# Shaping an antibody against a DUF2513 protein

Our target was a DUF2513 domain-containing protein from Limnobaculum: MRRAMKRDLELLEVILSKVEQQPQGAPFITNKDFPNRDPALVAAHIQLLCDKHYIMAAQNGDDKWSISRITFDGYDYLELLRESTLT

We started from this antibody Fv, numbered sequentially along each chain: VH: QVQLQESGPGLVKPSETLSVTCTVSGGSSGASLDEWGWIRQPPGKGLEWIGSIFDHESPKYNPSLKSRVTISVDTSKNQFSLKLSSVTAADTAVYYCARFTLQIIYSGGGKTAIYFHHWGQGTLVTVSS VL: DIQMTQSPSTLSASVGDSVTITCRASQSISRKLAWYQQKPGKAPKLLIYKADILQSGVPSRFSGSGSGTEFTLTISSLQPDDFATYYCQQRYPRTSTFGQGTKLEIK

The two are predicted to dock like this:
Amino acid sequence: MRRAMKRDLELLEVILSKVEQQPQGAPFITNKDFPNRDPALVAAHIQLLCDKHYIMAAQNGDDKWSISRITFDGYDYLELLRESTLT
Amino acid sequence: QVQLQESGPGLVKPSETLSVTCTVSGGSSGASLDEWGWIRQPPGKGLEWIGSIFDHESPKYNPSLKSRVTISVDTSKNQFSLKLSSVTAADTAVYYCARFTLQIIYSGGGKTAIYFHHWGQGTLVTVSS
Amino acid sequence: DIQMTQSPSTLSASVGDSVTITCRASQSISRKLAWYQQKPGKAPKLLIYKADILQSGVPSRFSGSGSGTEFTLTISSLQPDDFATYYCQQRYPRTSTFGQGTKLEIK
């Protein structure tokens, strides 16, 4: 049975954590760097994070989004996501 | 100070679609986790949860209303919207928006996460011919 | 979905009394239970969240307890300002149900 596409907070946390853990000098994380996730869904969540000013990201072609960094507010948001198990 | 204000039609005819918009004003900058909710209260009766959006997750709805309800958030306008289709007199109620916010607060050289909870004043929507 | 049964529906008490209002959930909701006070013509006001955490600015005579399926709101040393209707709300996991309310009338 095929799972319907949906937004979720787990994916936002996974995206931010992956960017946070990126080694110095490595290429920017893109929506295609999440092998267990639909790239279109990841792109939508990157755009949500960018709209909220939690990351800096740019569209590189029709279906590719690259994340250059997490903002100050983005790091605080990641902390809230990690604490939110009790909401 | 954060304020929520509902804006609704006042009167809606049976079988039509009821629309209410909640506008958020005030508040502080910074990162937050927000849960938006619509709750209604028929005159003289109790509170009924309509639906909620927790941050960027898909909406969740009261099963008894799910087939007729759509809620959404427009973050660029700080607006939270409700549409309820095919209304009857039973849908006459005060419609409230509410918002839970978990936010990082900096003070005294430290930081902590604090819950805020706000309700709008409510807007009466009457379904009548 | 989860049903919330609130009791009693109406409660009469005198200033200075202690009262207890109960909510029962049809299945476990862990500690994801809130209590609200509502006065006529006003929006509800949050008193307690996560079953027993008192919201800022709420008097300490209000307290909550419970976990799982059984929850109580206790108001000790009732004041005239406590005359209102009280609702519980479950929030597990991301859906919600309100109890039907308890009207607290001062004798």

Every structure here was predicted, and every effect on binding was judged from the modelled interface rather than measured.

## Mutant 1

Heavy-chain Leu102→Asn + Tyr106→Met + Tyr115→Arg was predicted to bind worse than the starting design, which remained our baseline. Leu102 had rested on target Leu80, while Tyr106 had packed against target Phe72 and hydrogen-bonded to Asp76. Tyr115 had no steady partner. The mutant could not be placed confidently, so losing a hydrophobic contact and a hydroxyl was only a plausible explanation.

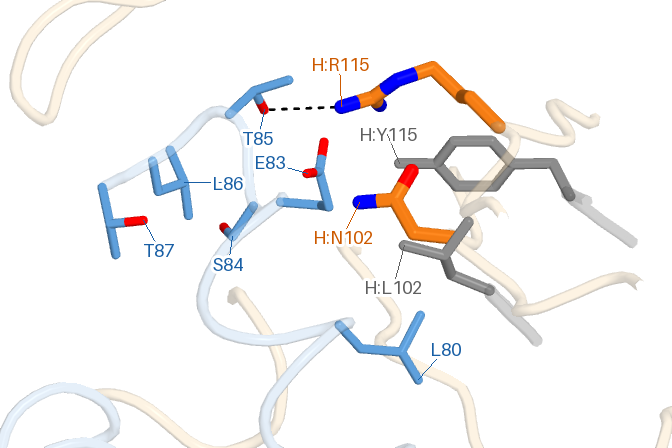
Heavy-chain Leu102→Asn + Tyr115→Arg, old side chains gray and new ones orange, with target Leu80 and Glu83 through Thr87 in blue. Throughout, dashed lines are the polar contacts of just the one model drawn; only those that persist from model to model count as bonds in the text.

## Mutant 2

Heavy-chain Gly30→Lys + Tyr106→Thr, with light-chain Lys50→Pro, was expected to hurt and was dropped. Gly30 had only grazed target Asp73, and Lys50 target Thr87. No reliable arrangement emerged, but threonine was probably too short to replace the tyrosine against target Phe72 and Asp76.

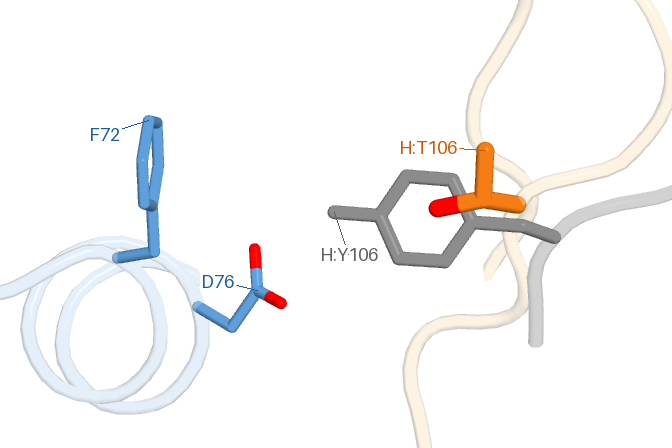
Heavy-chain Tyr106→Thr beside target Phe72 and Asp76.

## Mutant 3

Heavy-chain Ile104→Ser + Ala113→Thr, with light-chain Lys50→Ser, was predicted to be harmless but no improvement, so the baseline stood. Ser104 kept the isoleucine's contact with target Asp76 but lost Leu80, and heavy-chain Ala31 lost target Tyr54. Thr113 turned a faint touch on target Glu83 into a hydrogen bond, while position 50 stayed peripheral. Gains and losses may have cancelled.

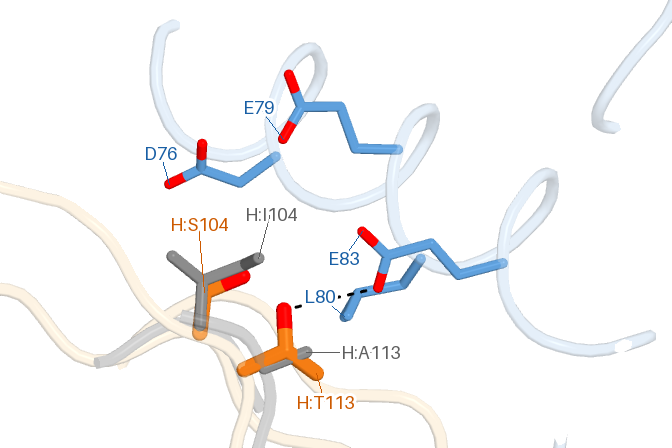
Heavy-chain Ile104→Ser + Ala113→Thr with target Asp76, Glu79, Leu80 and Glu83.

## Mutant 4

Heavy-chain Ala31→Pro + Leu33→Ile + His56→Asp was predicted to stabilize the complex and became the baseline. The antibody shifted on the target. Pro31 kept target Tyr54, Asp73 and Tyr77 but left Asp76, and Ile33 reached beyond target Tyr77 and Leu80 to Leu81 and Ser84. Position 56 traded target Leu12, Leu48 and Lys52 for Arg7, a natural neighbour for an acid.

Heavy-chain Asp55 swapped its hydrogen bond to target Tyr77 for a backbone one to Arg7. A stiffer loop, broader hydrophobic packing and better charge matching could each have contributed.

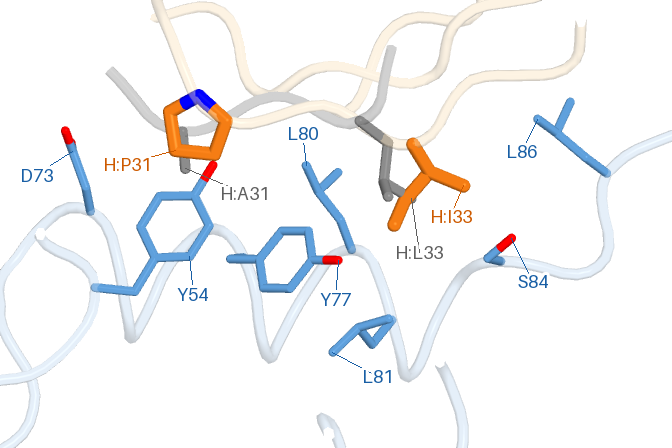
Heavy-chain Ala31→Pro + Leu33→Ile with target Tyr54, Asp73, Tyr77, Leu80, Leu81 and Ser84.

## Mutant 5

With heavy-chain Asp55→Gly + Tyr115→Gln, the antibody was predicted to bind worse, and we kept the baseline. Gly55 lost the backbone hydrogen bond to target Arg7 and most of the packing on Leu9, perhaps because glycine loosened the loop. Heavy-chain Glu57 moved onto target Leu9 but also approached the like-charged Asp8. Gln115 merely brushed target Thr87.

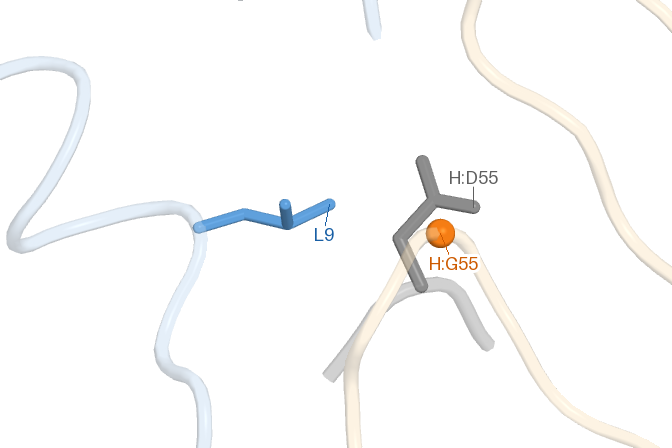
Heavy-chain Asp55→Gly next to target Leu9.

## Mutant 6

Heavy-chain Tyr115→Gln + His117→Ala was expected to help, and both mutations were carried forward. Neither position held a steady target contact before or after, so the contacts explained little, although heavy-chain Ile33 picked up target Leu86. Since Gln115 also appeared in mutant 5, Gly55 looked like the likelier liability there.

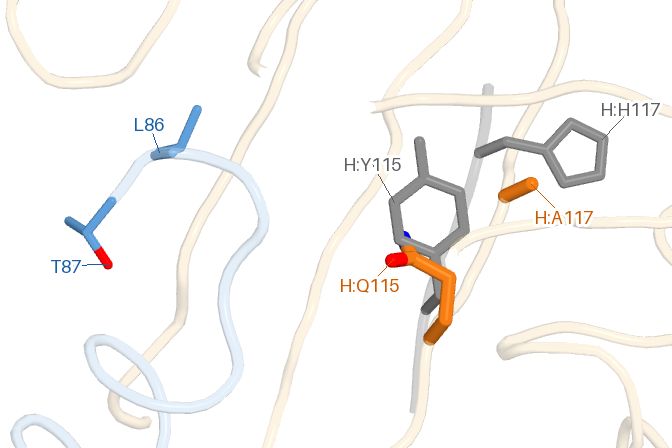
Heavy-chain Tyr115→Gln + His117→Ala with target Leu86 and Thr87.

## Mutant 7

Next came heavy-chain Ser32→Thr + Ser58→Asn + Ala113→Val, which was predicted to bind better and gave us a new baseline. Where alanine had scarcely reached target Leu80 and Glu83, valine packed against both, plausibly filling a small gap. Thr32 still skimmed target Tyr77 and Leu80, and Asn58 newly grazed target Lys6. Valine made the clearest change, but its effect was never isolated.

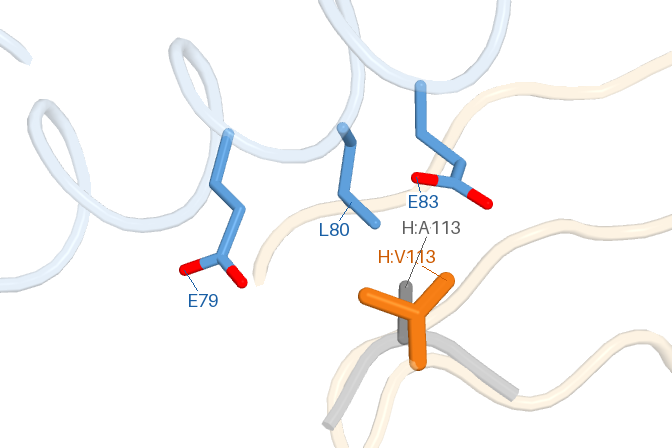
Heavy-chain Ala113→Val beside target Glu79, Leu80 and Glu83.

## Mutant 8

Heavy-chain Asp55→His + Asp56→Ser + Leu102→Tyr was predicted to be very harmful and was set aside. Both aspartates had engaged target Arg7, and Leu102 had lain against target Leu80, Glu83 and Ser84. Without a trustworthy structure, we could only suspect the loss of negative charge near the arginine, crowding by the tyrosine, or both.

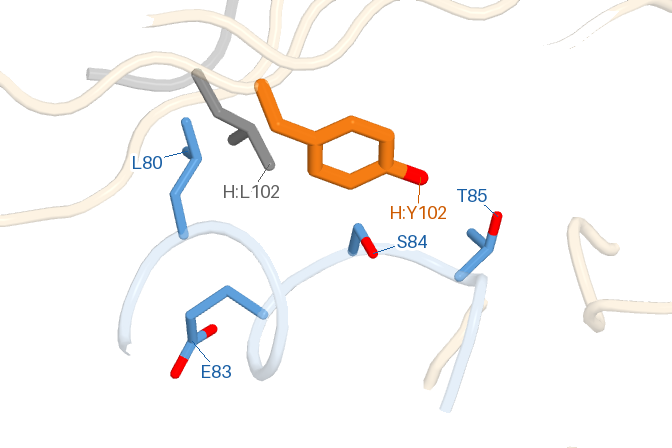
Heavy-chain Leu102→Tyr with target Leu80, Glu83, Ser84 and Thr85.

## Mutant 9

Heavy-chain Ile33→Trp + Ile104→Asn + Lys111→Arg was predicted to destabilize the complex severely, leaving the baseline unchanged. Both isoleucines had packed around target Leu80, and Lys111 had formed a salt bridge with target Glu79. The new contacts were too uncertain to read. Arginine preserved the charge, so excess bulk at 33 or polarity at 104 seemed more suspect.

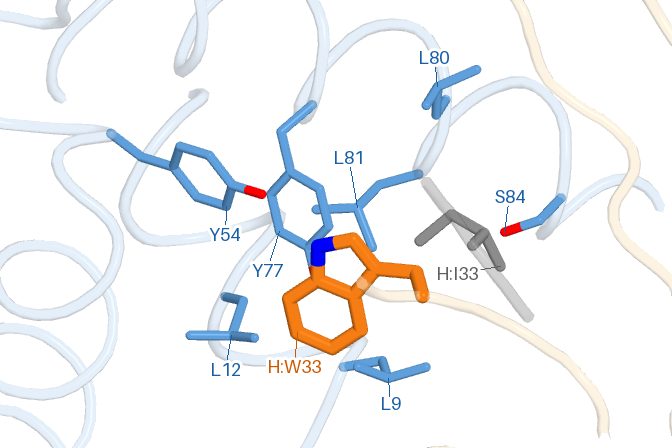
Heavy-chain Ile33→Trp, laid onto the baseline's pose, with target Leu9, Leu12, Tyr54, Tyr77, Leu80 and Leu81.

## Mutant 10

Heavy-chain Pro31→Tyr + Glu57→Trp + Lys111→His was expected to hurt badly and was not kept. Pro31 had nestled against target Tyr54, Asp73 and Tyr77, while Glu57 and Lys111 had formed salt bridges with target Arg7 and Glu79, respectively. The mutant's placement was unclear, but neither tryptophan nor a mostly neutral histidine was likely to sustain those bridges.

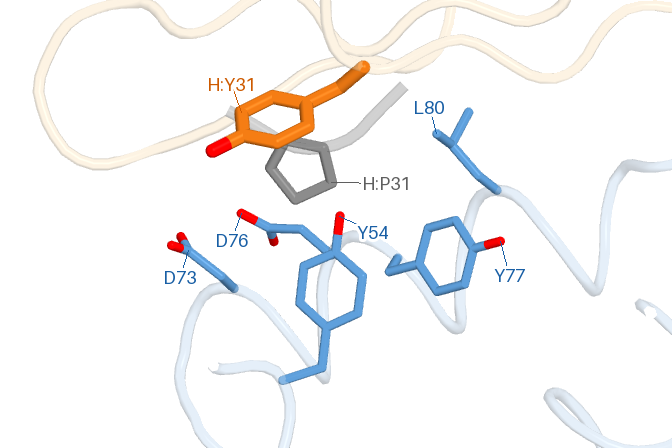
Heavy-chain Pro31→Tyr among target Tyr54, Asp73, Asp76, Tyr77 and Leu80.

## Mutant 11

Heavy-chain Leu102→Phe + Tyr106→Trp, with light-chain Lys32→Tyr, was predicted to bind far worse, so the baseline held. Trp106 preserved the packing on target Phe72 and the hydrogen bond to Asp76, and light-chain Tyr32 firmed up a faint contact with target Thr85. Phe102, however, kept only target Ser84, losing Leu80 and Glu83. A flat ring may have fitted this helix less well than branched leucine.

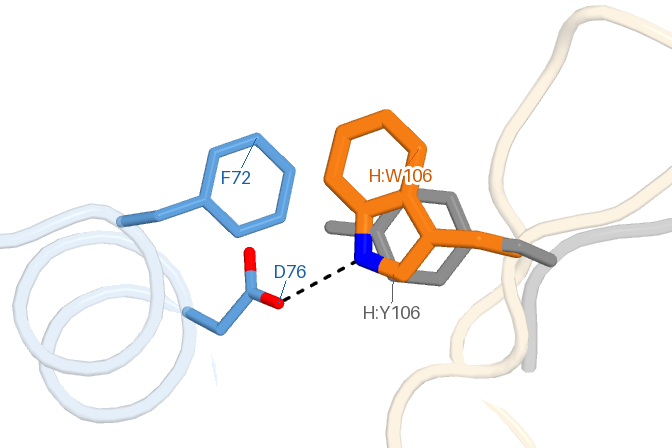
Heavy-chain Tyr106→Trp beside target Phe72 and Asp76.

## Mutant 12

Heavy-chain Glu57→Asp + Lys111→Arg + Thr112→Ser was predicted to be helpful, and all three mutations entered the baseline. The shorter Asp57 retained the salt bridge to target Arg7, and position 112 still had no steady partner. Arg111 bridged both target Asp76 and Glu79, where the baseline's lysine had reached only Glu79. Its broad guanidinium group plausibly suited two acids about one helical turn apart, which also argued against blaming it for mutant 9.

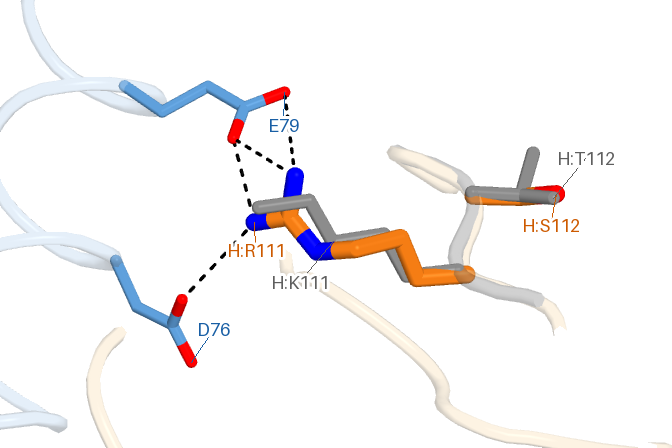
Heavy-chain Lys111→Arg + Thr112→Ser with target Asp76 and Glu79.

## Mutant 13

Heavy-chain Thr32→Glu + Tyr106→Ser, with light-chain Lys32→Leu, was predicted to be strongly harmful and was discarded. Its complex could not be modelled with confidence. Serine removed the ring that had covered target Phe72 and Asp76, and glutamate put a charge where threonine had skimmed target Tyr77 and Leu80. Either could have mattered, as could replacing the lysine that had rested on target Thr85.

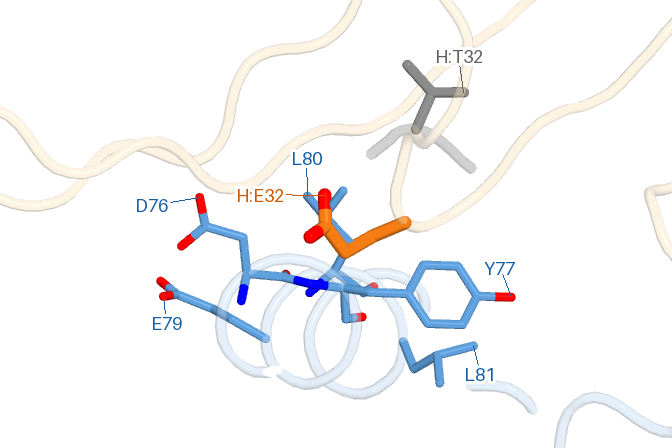
Heavy-chain Thr32→Glu, laid onto the baseline's pose, with target Asp76, Tyr77, Glu79, Leu80 and Leu81.

## Mutant 14

The pair heavy-chain Asp56→Glu + light-chain Arg94→Ile was predicted to destabilize the complex greatly and went no further. Asp56 had packed against target Arg7 and Leu9, whereas Glu56 only grazed target Lys6 and Arg7, and neighbouring heavy-chain Asp57 lost its salt bridge. Ile94 gave up faint contacts with target Leu9 and Leu86. Even with the charge at 56 conserved, one extra methylene may have unsettled the loop.

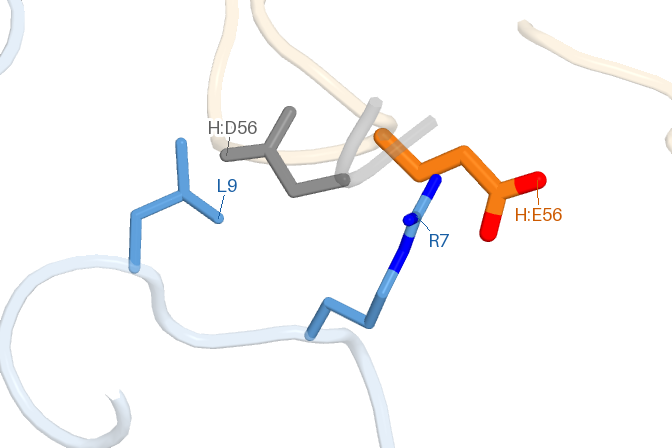
Heavy-chain Asp56→Glu next to target Arg7 and Leu9.

## Mutant 15

Heavy-chain Pro31→Gly + Thr32→Ser, with light-chain Arg94→Lys, was expected to hurt a great deal, and the baseline stayed. Lys94 gained hydrogen bonds to the target backbone at Thr85 and Leu86, and Ser32 changed little. But Gly31 exchanged proline's packing for a backbone hydrogen bond to target Tyr54.

Elsewhere, heavy-chain Asp57 lost its salt bridge, Tyr106 lost its packing, and Asp56 approached the like-charged target Asp8. The new hydrogen bonds apparently could not pay for that disruption.

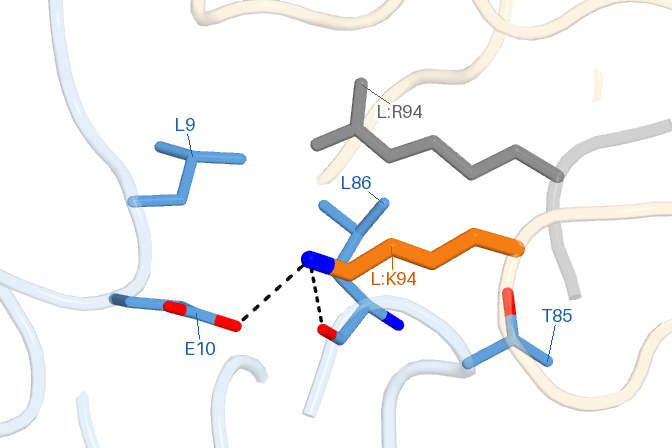
Light-chain Arg94→Lys with target Leu9, Glu10, Thr85 and Leu86.

## Mutant 16

Combining heavy-chain Arg111→Pro with light-chain Tyr92→Phe + Arg94→Pro gave a mutant predicted to bind much worse, which we left behind. Pro111 lost the bridges to target Asp76 and Glu79, both light-chain positions lost their glancing contacts, and heavy-chain Leu102 came off target Leu80 and Glu83. The missing charge at 111 was a likely cause, though the prolines could also have reshaped their loops.

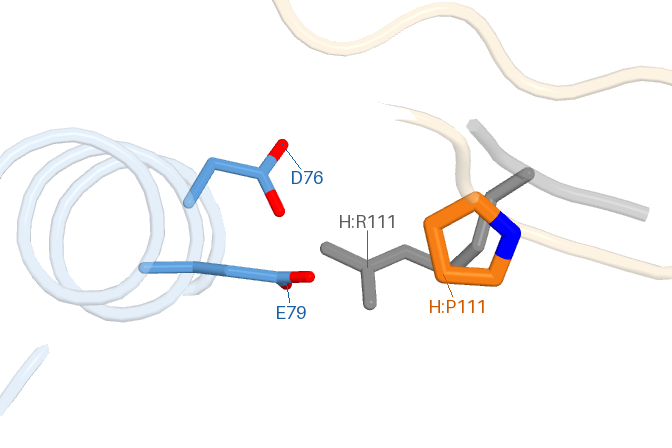
Heavy-chain Arg111→Pro beside target Asp76 and Glu79.

## Mutant 17

Heavy-chain Pro31→Val + Asp57→Glu, with light-chain Pro93→Gln, was predicted to be highly harmful and was not adopted. Val31 kept proline's partners and added target Asp76, while position 93 remained without steady contact. However, Glu57 made no bridge to target Arg7, and heavy-chain Asp56 moved against the like-charged target Asp8. Glutamate had made that bridge in an earlier baseline, so its length alone seemed an insufficient explanation.

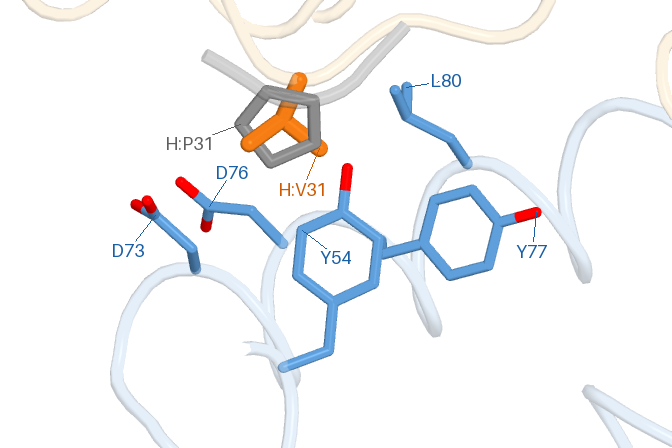
Heavy-chain Pro31→Val among target Tyr54, Asp73, Asp76, Tyr77 and Leu80.

## Mutant 18

Heavy-chain Asp56→Trp + Gln103→Phe + Arg111→Tyr was predicted to destabilize the complex sharply, so the baseline remained. Trp56 still packed against target Arg7 and Leu9, and Phe103 still only brushed target Leu80. Tyr111 replaced arginine's salt bridges with packing and a hydrogen bond at target Glu79. Heavy-chain Asp57 lost its bridge too, and Leu102 left target Leu80. Aromatic bulk seemed a poor substitute for paired charges.

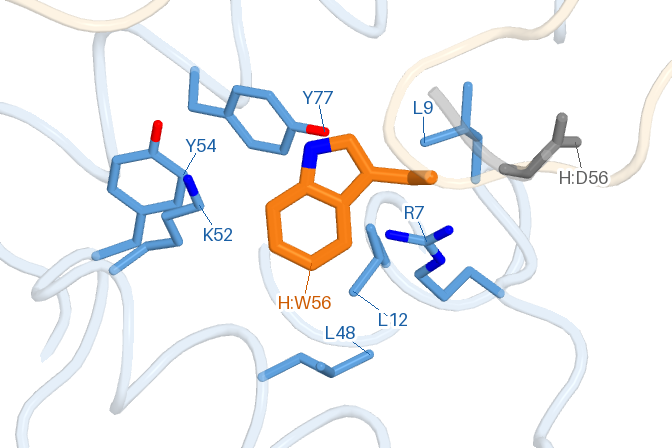
Heavy-chain Asp56→Trp with target Arg7, Leu9, Leu12, Leu48, Lys52, Tyr54 and Tyr77.

## What this target wanted from a binder

The best design was mutant 12, which also carried the mutations of mutants 4, 6 and 7. It was predicted to bind far better than the start, with a confidently modelled interface: VH: QVQLQESGPGLVKPSETLSVTCTVSGGSSGPTIDEWGWIRQPPGKGLEWIGSIFDDDNPKYNPSLKSRVTISVDTSKNQFSLKLSSVTAADTAVYYCARFTLQIIYSGGGRSVIQFAHWGQGTLVTVSS VL: DIQMTQSPSTLSASVGDSVTITCRASQSISRKLAWYQQKPGKAPKLLIYKADILQSGVPSRFSGSGSGTEFTLTISSLQPDDFATYYCQQRYPRTSTFGQGTKLEIK

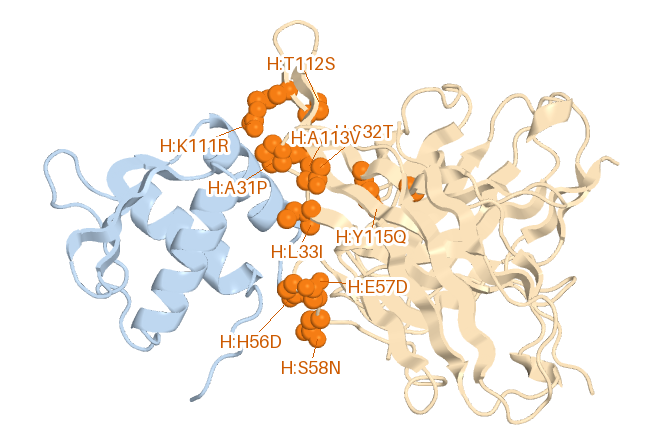
The final complex, target pale blue and antibody pale orange, with side chains that differ from the start as orange spheres.

First, the predictions favored compact hydrophobic side chains along the target helix bearing Tyr77, Leu80 and Leu81. Heavy-chain Pro31, Ile33, Leu102, Ile104 and Val113 covered that helix, while Tyr106 supplied a ring for target Phe72 and a hydrogen-bond donor for Asp76.

Second, they favored matching charges around that packing. The short acids at heavy-chain 55 to 57 met target Arg7 and Leu9, heavy-chain Arg111 spanned target Asp76 and Glu79, and light-chain Lys50 paired with target Glu83. Light-chain Lys32 added packing on target Thr85.

They disfavored mutants with aromatics at heavy-chain 31, 33 or 102, glycine at 31 or 55, any tested replacement of Tyr106, or no positive charge at 111, as well as those that brought an acid near target Asp8. Because mutations always came in groups, these were preferences inferred from combinations, not proven effects of single residues.